The target is a response regulatory domain-containing protein from Minwuia.

Target sequence: MSTRDIGGMEDGAATPSVVVIDDDRAGGEIIGRFIAGSGFTVRVESNVFAGLHAVRRAQPTVVLLDIQLPGIDGIEAAAMVHRYAPAAKVILMSGFPEQLSKASRDSLAAFAILEKPLPLPAIVDFVRRAVG

Starting minibinder sequence: PPLEDMTIEQLLDKLERLVKEAEAQLGKGGKIPKSMVNLAKSKVKEDRAAKNLTEEQKRQIHKGLIFMIEVIQ

This is the structural model for those sequences.
């Protein structure tokens, strides 16, 4: 279900912000442009720590996070998002979501876990749902 | 000086000192979790070893080092 406040953004209303963290820089930029074209303020970061920096500073509404990141376990990255931006909704993307153990799935506290590759409109739909 | 004005080398030196301090406080009421100490140690090691970085990669590392320093101090 899409939210009315995304489709009905008014003058003076806060624009929801999205941070995309995906080490595939070209893919992340394409995702970011599509999300921005749908009415969101978007930051795209290809390094997980730079992404966490953006999350902590910007306190985004939604974090779109590739679970397979160099330098950090994607489960730990999600935990850091929750720790430093507790109001953010985390949408995880995974090429192999079936490889997540039950304990890992339980600890993630994600709004959604999506299987890559994703159609761009589906990503935006989940972002809209996460905004509420 | 503000962290944004420090070089990558200065940020690495600062983070390494903070990691050693936080590591010394593990199990003695230190507020920094062991997992964060280990993550920061790994980041120092990786960033010191990094070679042939593009300017964009340097900007990303710089931001990441600031993040780690802010959360560990």
């Amino acid at each position: 279900m899409s939210t009315r406040d995304i489709g009905g953004m008014e003058d003076g209303a806060a624009t929801p912000s999205v941070v995309v963290i995906d080490d595939d820089r070209a893919g992340g930029e394409i995702i970011g442009r599509f999300i921005a074209g749908s009415g969101f303020t978007v930051r795209v970061e290809s390094n997980v720590f730079a992404g966490l920096h953006a999350v902590r500073r910007a306190q985004p509404t939604v974090v779109l996070l590739d679970i397979q990141l160099p330098g950090i376990d994607g489960i730990e990255a999600a935990a850091m998002v929750h720790r430093y931006a507790p109001a953010a909704k985390v949408i995880l993307m995974s090429g192999f979501p079936e490889q997540l153990s039950k304990a890992s799935r339980d600890s993630l506290a994600a709004f959604a876990i999506l299987e890559k590759p994703l159609p761009l409109p589906a990503i935006v739909d989940f972002v809209r749902r996460a905004v509420g | 000086p503000p962290l944004e004005d420090m070089t990558i080398e200065q940020l690495l030196d600062k983070l390494e000192r903070l990691v050693k301090e936080a590591e010394a406080q593990l199990g003695k009421g230190g507020k920094i979790p062991k997992s964060m100490v280990n993550l920061a140690k790994s980041k120092v090691k990786e960033d010191r070893a990094a070679k042939n970085l593009t300017e964009e990669q340097k900007r990303q590392i710089h931001k990441g080092l600031i993040f780690m320093i802010e959360v560990i101090q």

All structures and effects on binding described here are computed predictions, presumably reasonable but not measured.

## Round 1: positions 40, 43 and 63

Given A40->M, K43->Q and K63->Y, the variant is expected to far surpass the starting binder in binding the target. On binder helix 2, A40 has no steady contact, whereas M40 reaches target F49, and Q43 rests against that ring as K43 did. On helix 3, Y63 keeps the lysine's packing against target H53 but gives up target A50 and a salt bridge to target E45.

The pose shifts, bringing binder M36 onto target F49 and binder S35 into a hydrogen bond with target E76. Fuller burial of the F49 ring is a plausible source of the gain, though no single replacement can take the credit. All three enter the parent sequence, the best design so far, on which the next round builds.

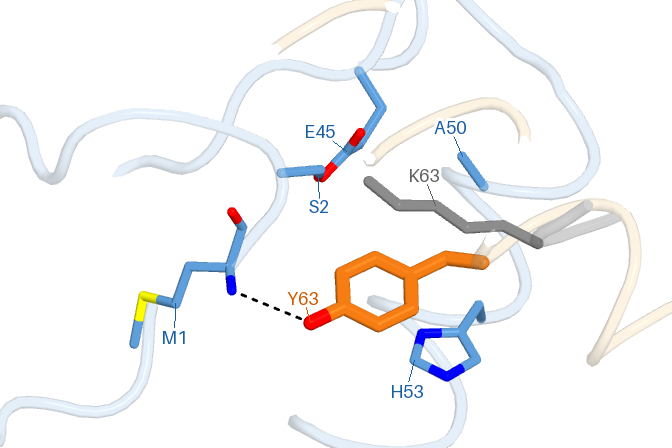
K63->Y near target E45, A50 and H53, with the old side chain gray, the new one orange and target residues blue. Throughout, dashed lines are the polar contacts of just the one model drawn; the discussion ignores those that don't recur across predictions.

## Round 2: positions 43, 57, 67 and 69

For binding to the target, Q43->K, Q57->E, F67->Q and I69->L are together predicted to be very harmful. Binder F67 lies among target F49, L52, H53, R56 and Y84, while Q67 meets only F49 and A50. A polar amide probably substitutes poorly for a ring in this largely nonpolar site. The pose also moves, binder position 43 leaves target F49, and binder Q60 loses hydrogen bonds to target E45 and the S46 backbone. The parent sequence stays.

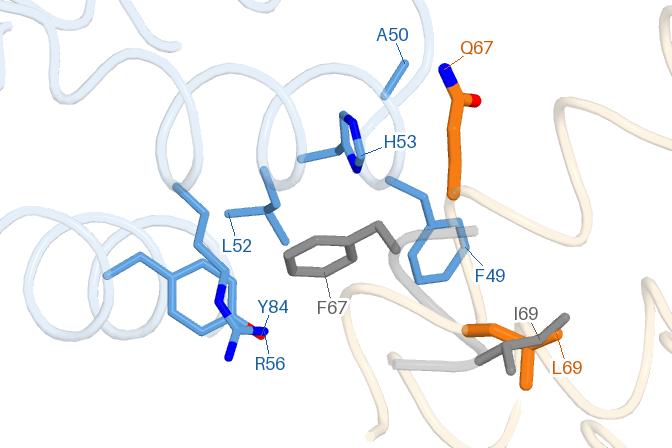
F67->Q and I69->L, with target F49, A50, L52, H53, R56 and Y84.

## Round 3: position 21

Think of E21->K as a neutral replacement for predicted binding. On binder helix 1, neither side chain has a lasting contact with the target. Elsewhere, binder Q60 gains a hydrogen bond to the target V44 backbone and binder S35 loses its bond to target E76. The replacement is not kept.

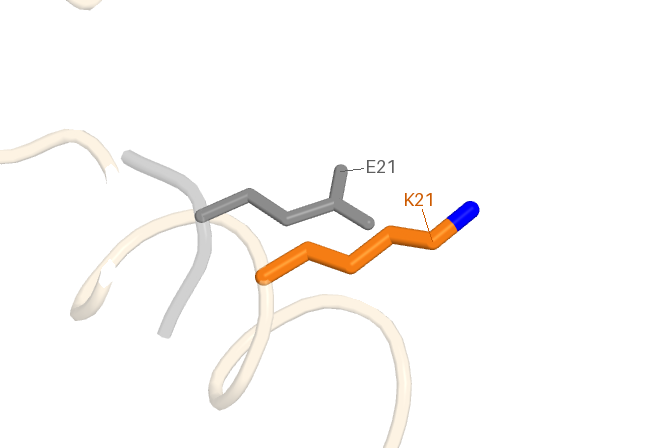
E21->K, with no target residue near enough to draw.

## Round 4: positions 56, 63 and 64

The variant carrying E56->D, Y63->H and G64->Y falls far behind the parent sequence in predicted binding and is dropped. It cannot be placed reliably on the target, so only the old contacts can guide us. Binder G64 just grazes target F49 and A50, and a tyrosine may not fit where glycine sits so close. Changing binder Y63, which lies against target H53, could also contribute.

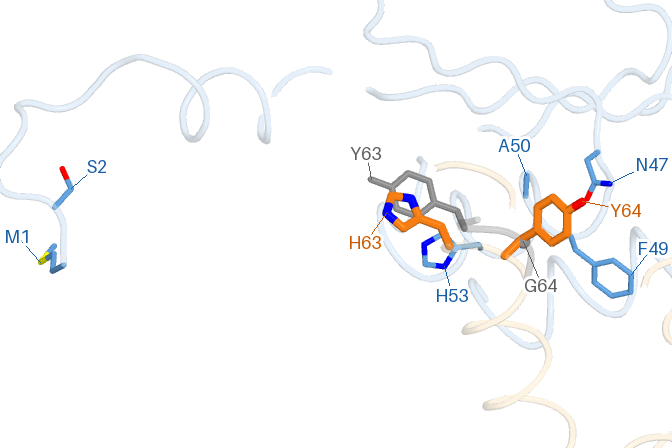
G64->Y and Y63->H, with target N47, F49, A50 and H53.

## Round 5: positions 56, 60 and 70

Introducing E56->D, Q60->L and E70->H sharply decreases predicted affinity and leaves no trustworthy pose. In the parent sequence, which is retained, Q60 hydrogen-bonds to target E45 and S46, and E70 forms a salt bridge with target R56. Leucine's side chain cannot hydrogen-bond and histidine lacks the negative charge, so helix 3 probably loses polar anchoring at both places.

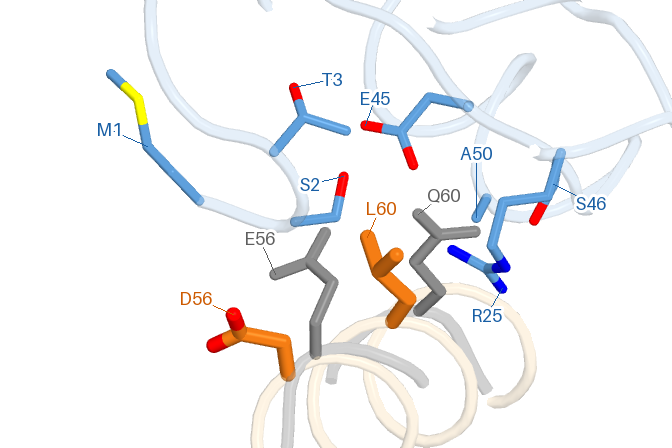
Q60->L and E56->D laid onto the parent's pose, near target R25, E45 and S46.

## Round 6: positions 2, 3, 33 and 63

With P2->S, L3->E, P33->D and Y63->K, computed affinity goes steeply down. Binder positions 2 and 3 make no steady contact before or after. Binder D33 gains a salt bridge to target R83, but K63 gives up the tyrosine's packing on target H53 and only brushes target E45. Binder V71 also leaves target Y84, and binder S35 loses its bond to target E76. A new salt bridge is thus no guarantee of a better design, and the set is discarded.

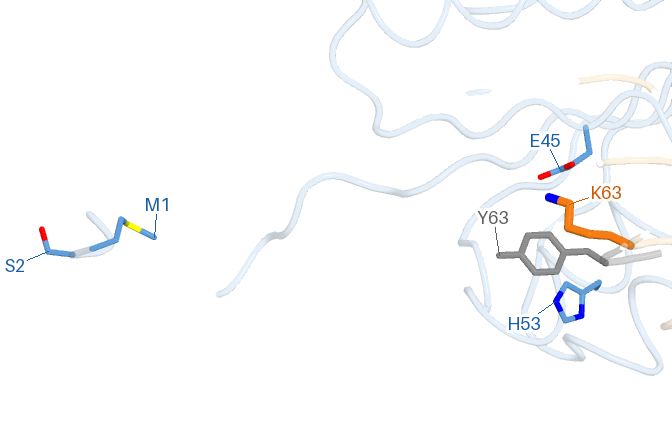
Y63->K, with target E45 and H53.

## Round 7: positions 42, 63 and 68

Given S42->T, Y63->R and M68->S, the variant is expected to fall short of the parent sequence in binding, and it is not kept. Binder R63 holds onto target H53 and pairs with target E45, but sits near the like charge of target R43. Binder S68 hardly reaches target F49, which M68 packed against, and binder M36 loses that ring too. Charge repulsion and a less covered F49 are both reasonable explanations; binder position 42 stays out of contact.

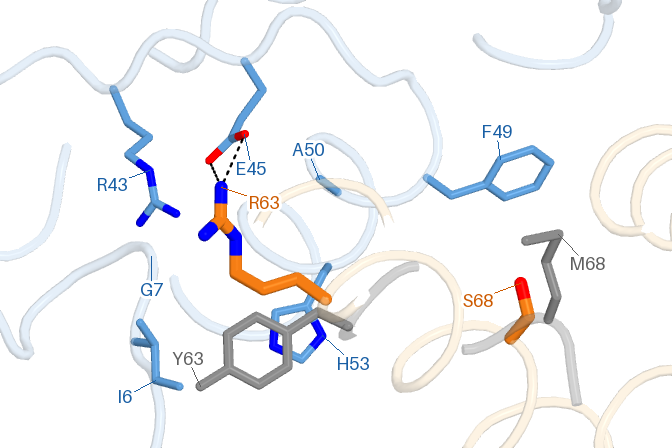
Y63->R and M68->S, with target R43, E45, F49 and H53.

## Round 8: positions 39, 42 and 68

For modelled binding, L39->M, S42->N and M68->W are very damaging, and no dependable pose emerges. Binder L39 normally fits against target F49, L69 and I72, with binder M68 also on F49. Both positions remain hydrophobic, which suggests that shape and size matter here as well. The parent sequence is unchanged.

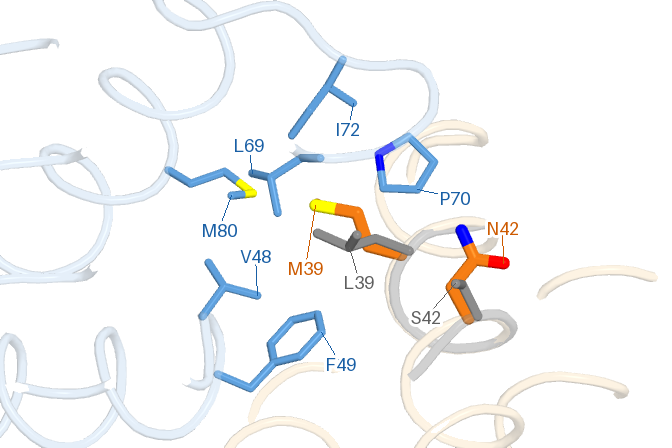
L39->M and S42->N laid onto the parent's pose, near target V48, F49, L69 and I72.

## Round 9: position 67

Think of F67->V as a major downgrade to predicted binding. This replacement comes alone, so the loss of a reliable pose can be assigned to it. Valine is nonpolar but short and branched near the backbone, and it probably cannot span target F49, L52, H53, R56 and Y84 as the ring does. The binder keeps F67.

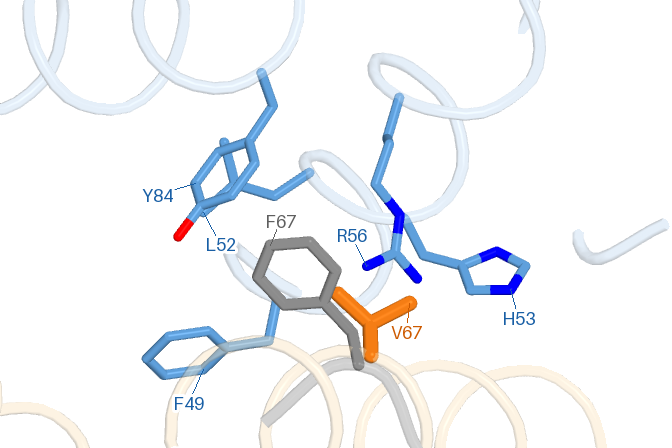
F67->V laid onto the parent's pose, among target F49, L52, H53, R56 and Y84.

## Round 10: positions 36, 39 and 56

The set M36->S, L39->N and E56->F is predicted to bind far less well than the parent sequence, with no settled placement, and is set aside. Binder M36 and L39 ordinarily cover a hydrophobic patch formed by target F49, L69, I72 and M80. Small polar side chains would likely cover it poorly. The effect of replacing binder E56, which only skims target R25, cannot be separated out.

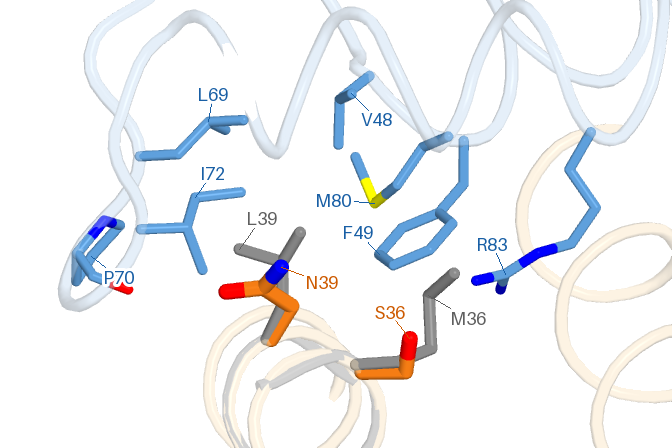
L39->N and M36->S laid onto the parent's pose, near target F49, L69, I72 and M80.

## Round 11: positions 35, 36, 39 and 63

Introducing S35->L, M36->I, L39->F and Y63->F greatly lowers expected affinity, and the pose becomes uncertain. Leucine removes the binder S35 hydroxyl, a partner for target E76, while isoleucine and phenylalanine reshape the face of helix 2 that meets target F49, I72 and M80. The added hydrophobicity may come at the cost of fit. None of these is carried forward.

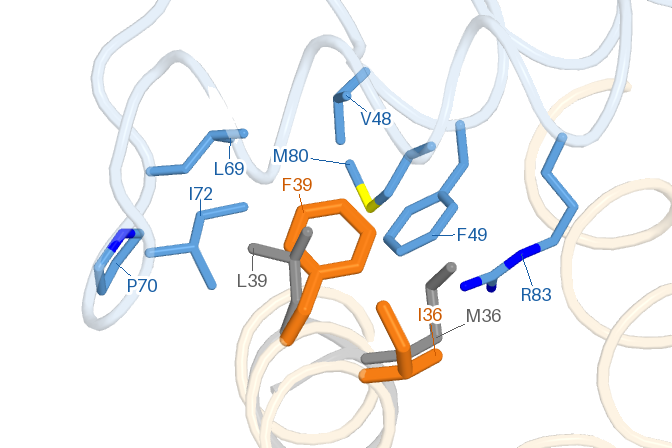
L39->F and M36->I laid onto the parent's pose, near target F49, L69, I72 and M80.

## Round 12: positions 33, 43, 56 and 63

With P33->V, Q43->R, E56->P and Y63->V, predicted affinity drops a long way, so the parent sequence stands. There is no credible pose from which to read new contacts. Proline may disturb binder helix 3, and the packing of binder Q43 on target F49 and binder Y63 on target H53 is also at risk.

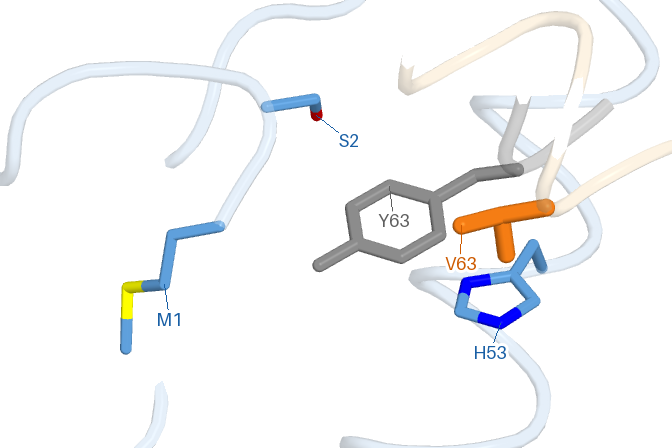
Y63->V laid onto the parent's pose, near target M1, S2 and H53.

## Round 13: position 32

Given I32->L, the variant is expected to surpass the parent sequence in binding. In a binder loop, I32 has no steady contact, while L32 lightly touches target R83 and Y84. Binder Q60 adds a hydrogen bond to the target V44 backbone, and binder M36 loses target F49. The different branching may help the loop settle, but these small contact changes do not fully explain the gain. L32 joins the parent sequence.

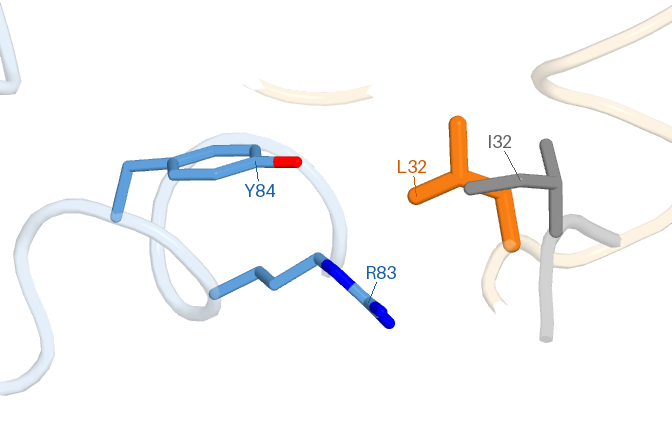
I32->L, with target R83 and Y84.

## Round 14: positions 36, 43, 57 and 67

For binding to the target, M36->L, Q43->N, Q57->Y and F67->L are computed to be strongly detrimental, and they are not adopted. The variant has no well-defined pose. Each replaced binder residue had a packing role: M36 on target M80 and Y84, Q43 on target F49, Q57 on target R25, and F67 in its broad site. Round 9 makes the missing ring a likely contributor, though leucine is not tested alone.

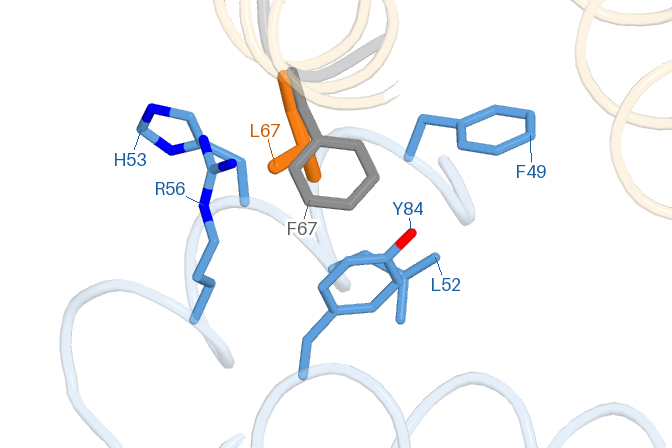
F67->L laid onto the parent's pose, among target F49, L52, H53, R56 and Y84.

## Round 15: positions 56, 57, 60 and 70

The variant with E56->W, Q57->I, Q60->N and E70->N trails the parent sequence widely in modelled binding and cannot be positioned with confidence. Binder Q60 hydrogen-bonds to target V44, E45 and S46; asparagine offers the same amide on a shorter arm and may not reach. Neutral N70 also cannot form the binder's salt bridge to target R56. The parent sequence remains.

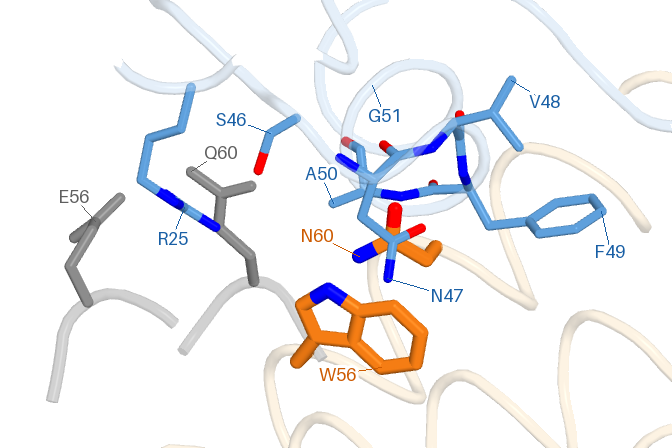
Q60->N and E56->W laid onto the parent's pose, near target R25, S46 and N47.

## Round 16: position 61

Introducing I61->L causes a large fall in predicted affinity, so I61 stays. Binder I61 has only a glancing contact with target N47, and L61 has no steady one. The contacts do not explain a loss of this size. Even a swap between isomers at the edge of an interface can matter.

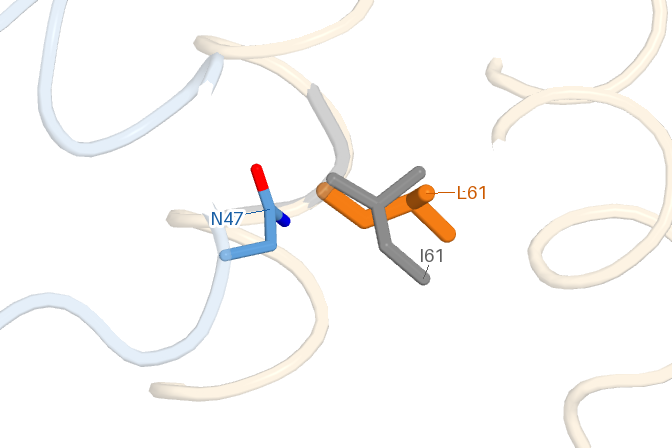
I61->L, with target N47.

## Round 17: position 31

With K31->D, computed affinity stays about level. Either binder loop residue only brushes target R83, and the aspartate forms no salt bridge with it, perhaps because the loop holds the charges too loosely together. Binder S35 loses its packing on target I72 at no evident cost. The parent sequence keeps K31.

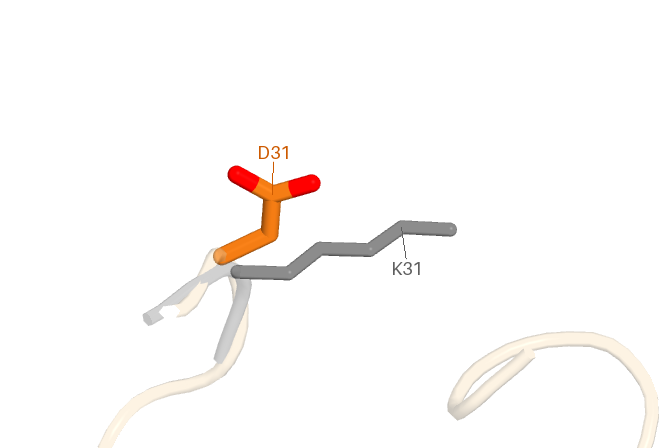
K31->D, with no target residue near enough to draw.

## Round 18: positions 42, 43, 60 and 63

Think of S42->E, Q43->L, Q60->I and Y63->Q as a severe downgrade to expected binding, with no reliable pose. Isoleucine cannot supply the side-chain hydrogen bonds that binder Q60 makes around target S46, which echoes round 5. Binder positions 43 and 63, the partners of target F49 and H53, change too and may share responsibility. The set is left behind.

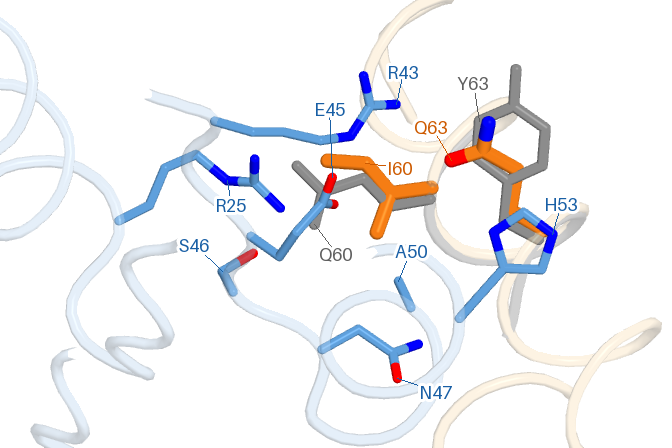
Q60->I and Y63->Q laid onto the parent's pose, near target E45, S46, A50 and H53.

## Round 19: positions 15, 44, 60 and 63

Given L15->A, V44->I, Q60->E and Y63->I, the variant is expected to bind better than the parent sequence. Binder E60 keeps the hydrogen bonds to target S46, gives up those to target V44 and E45, packs against target S46, N47 and A50, and gains a salt bridge to target R25. It sits near the like charge of target E45, but binder R59 now pairs with E45, which may offset the repulsion, although R59 itself approaches target R43.

Binder I63 retains target H53 and adds target A50, while binder positions 15 and 44 remain out of contact. The new charge pairs and packing plausibly help, but their effects are not isolated. All four replacements are kept.

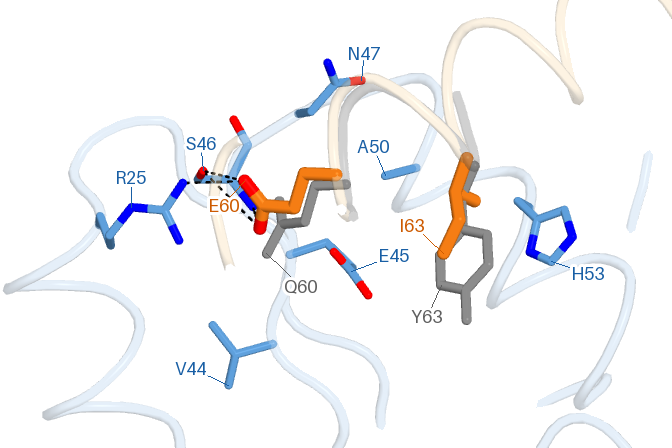
Q60->E and Y63->I, with target R25, E45, S46, N47, A50 and H53.

## The resulting design and what the target favors

The best design overall comes from round 19: PPLEDMTIEQLLDKAERLVKEAEAQLGKGGKLPKSMVNLMKSQIKEDRAAKNLTEEQKREIHIGLIFMIEVIQ

It differs from the start by L15->A, I32->L, A40->M, K43->Q, V44->I, Q60->E and K63->I. It is predicted to bind far better than the start, with a confidently modelled interface.

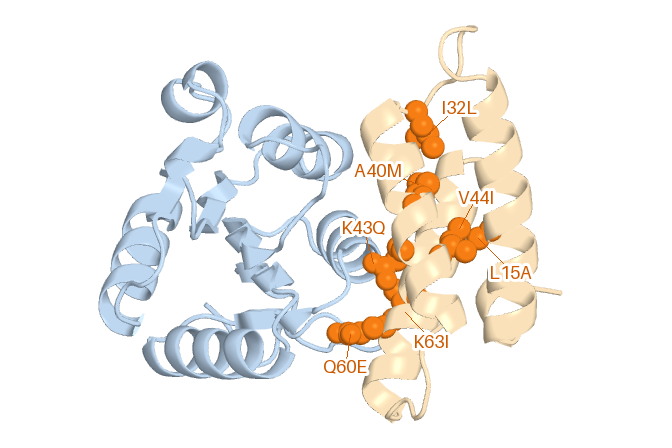
The whole final complex, with the target pale blue, the binder pale orange and side chains that differ from the start as orange spheres.

The predictions favor a binder that surrounds target F49 and its hydrophobic neighbors with well-fitted side chains. The clearest case is phenylalanine at binder position 67, reaching from target F49 and L52 to H53, R56 and Y84. Binder L39 covers target V48, F49, L69, I72 and M80. Binder M40, Q43 and M68 close around F49, while binder M36 and V71 meet target M80 and Y84, respectively.

They also favor polar anchors along helix 3: glutamate or glutamine at binder position 60 to hydrogen-bond with target S46, and salt bridges from binder R59, E60 and E70 to target E45, R25 and R56, respectively. At binder position 63, tyrosine and isoleucine both pack on target H53 in improved designs, but phenylalanine and valine appear in much poorer ones, so no simple rule follows. Leucine is preferred to isoleucine at binder position 32, and the reverse holds at 61.

The predictions argue against shrinking binder F67. More tentatively, because these replacements come in groups, they disfavor reshaping binder M36, L39 or M68, shortening position 60 or making it nonpolar, placing a positive charge at 63 or a bulky ring at 64, and removing the negative charge at 70.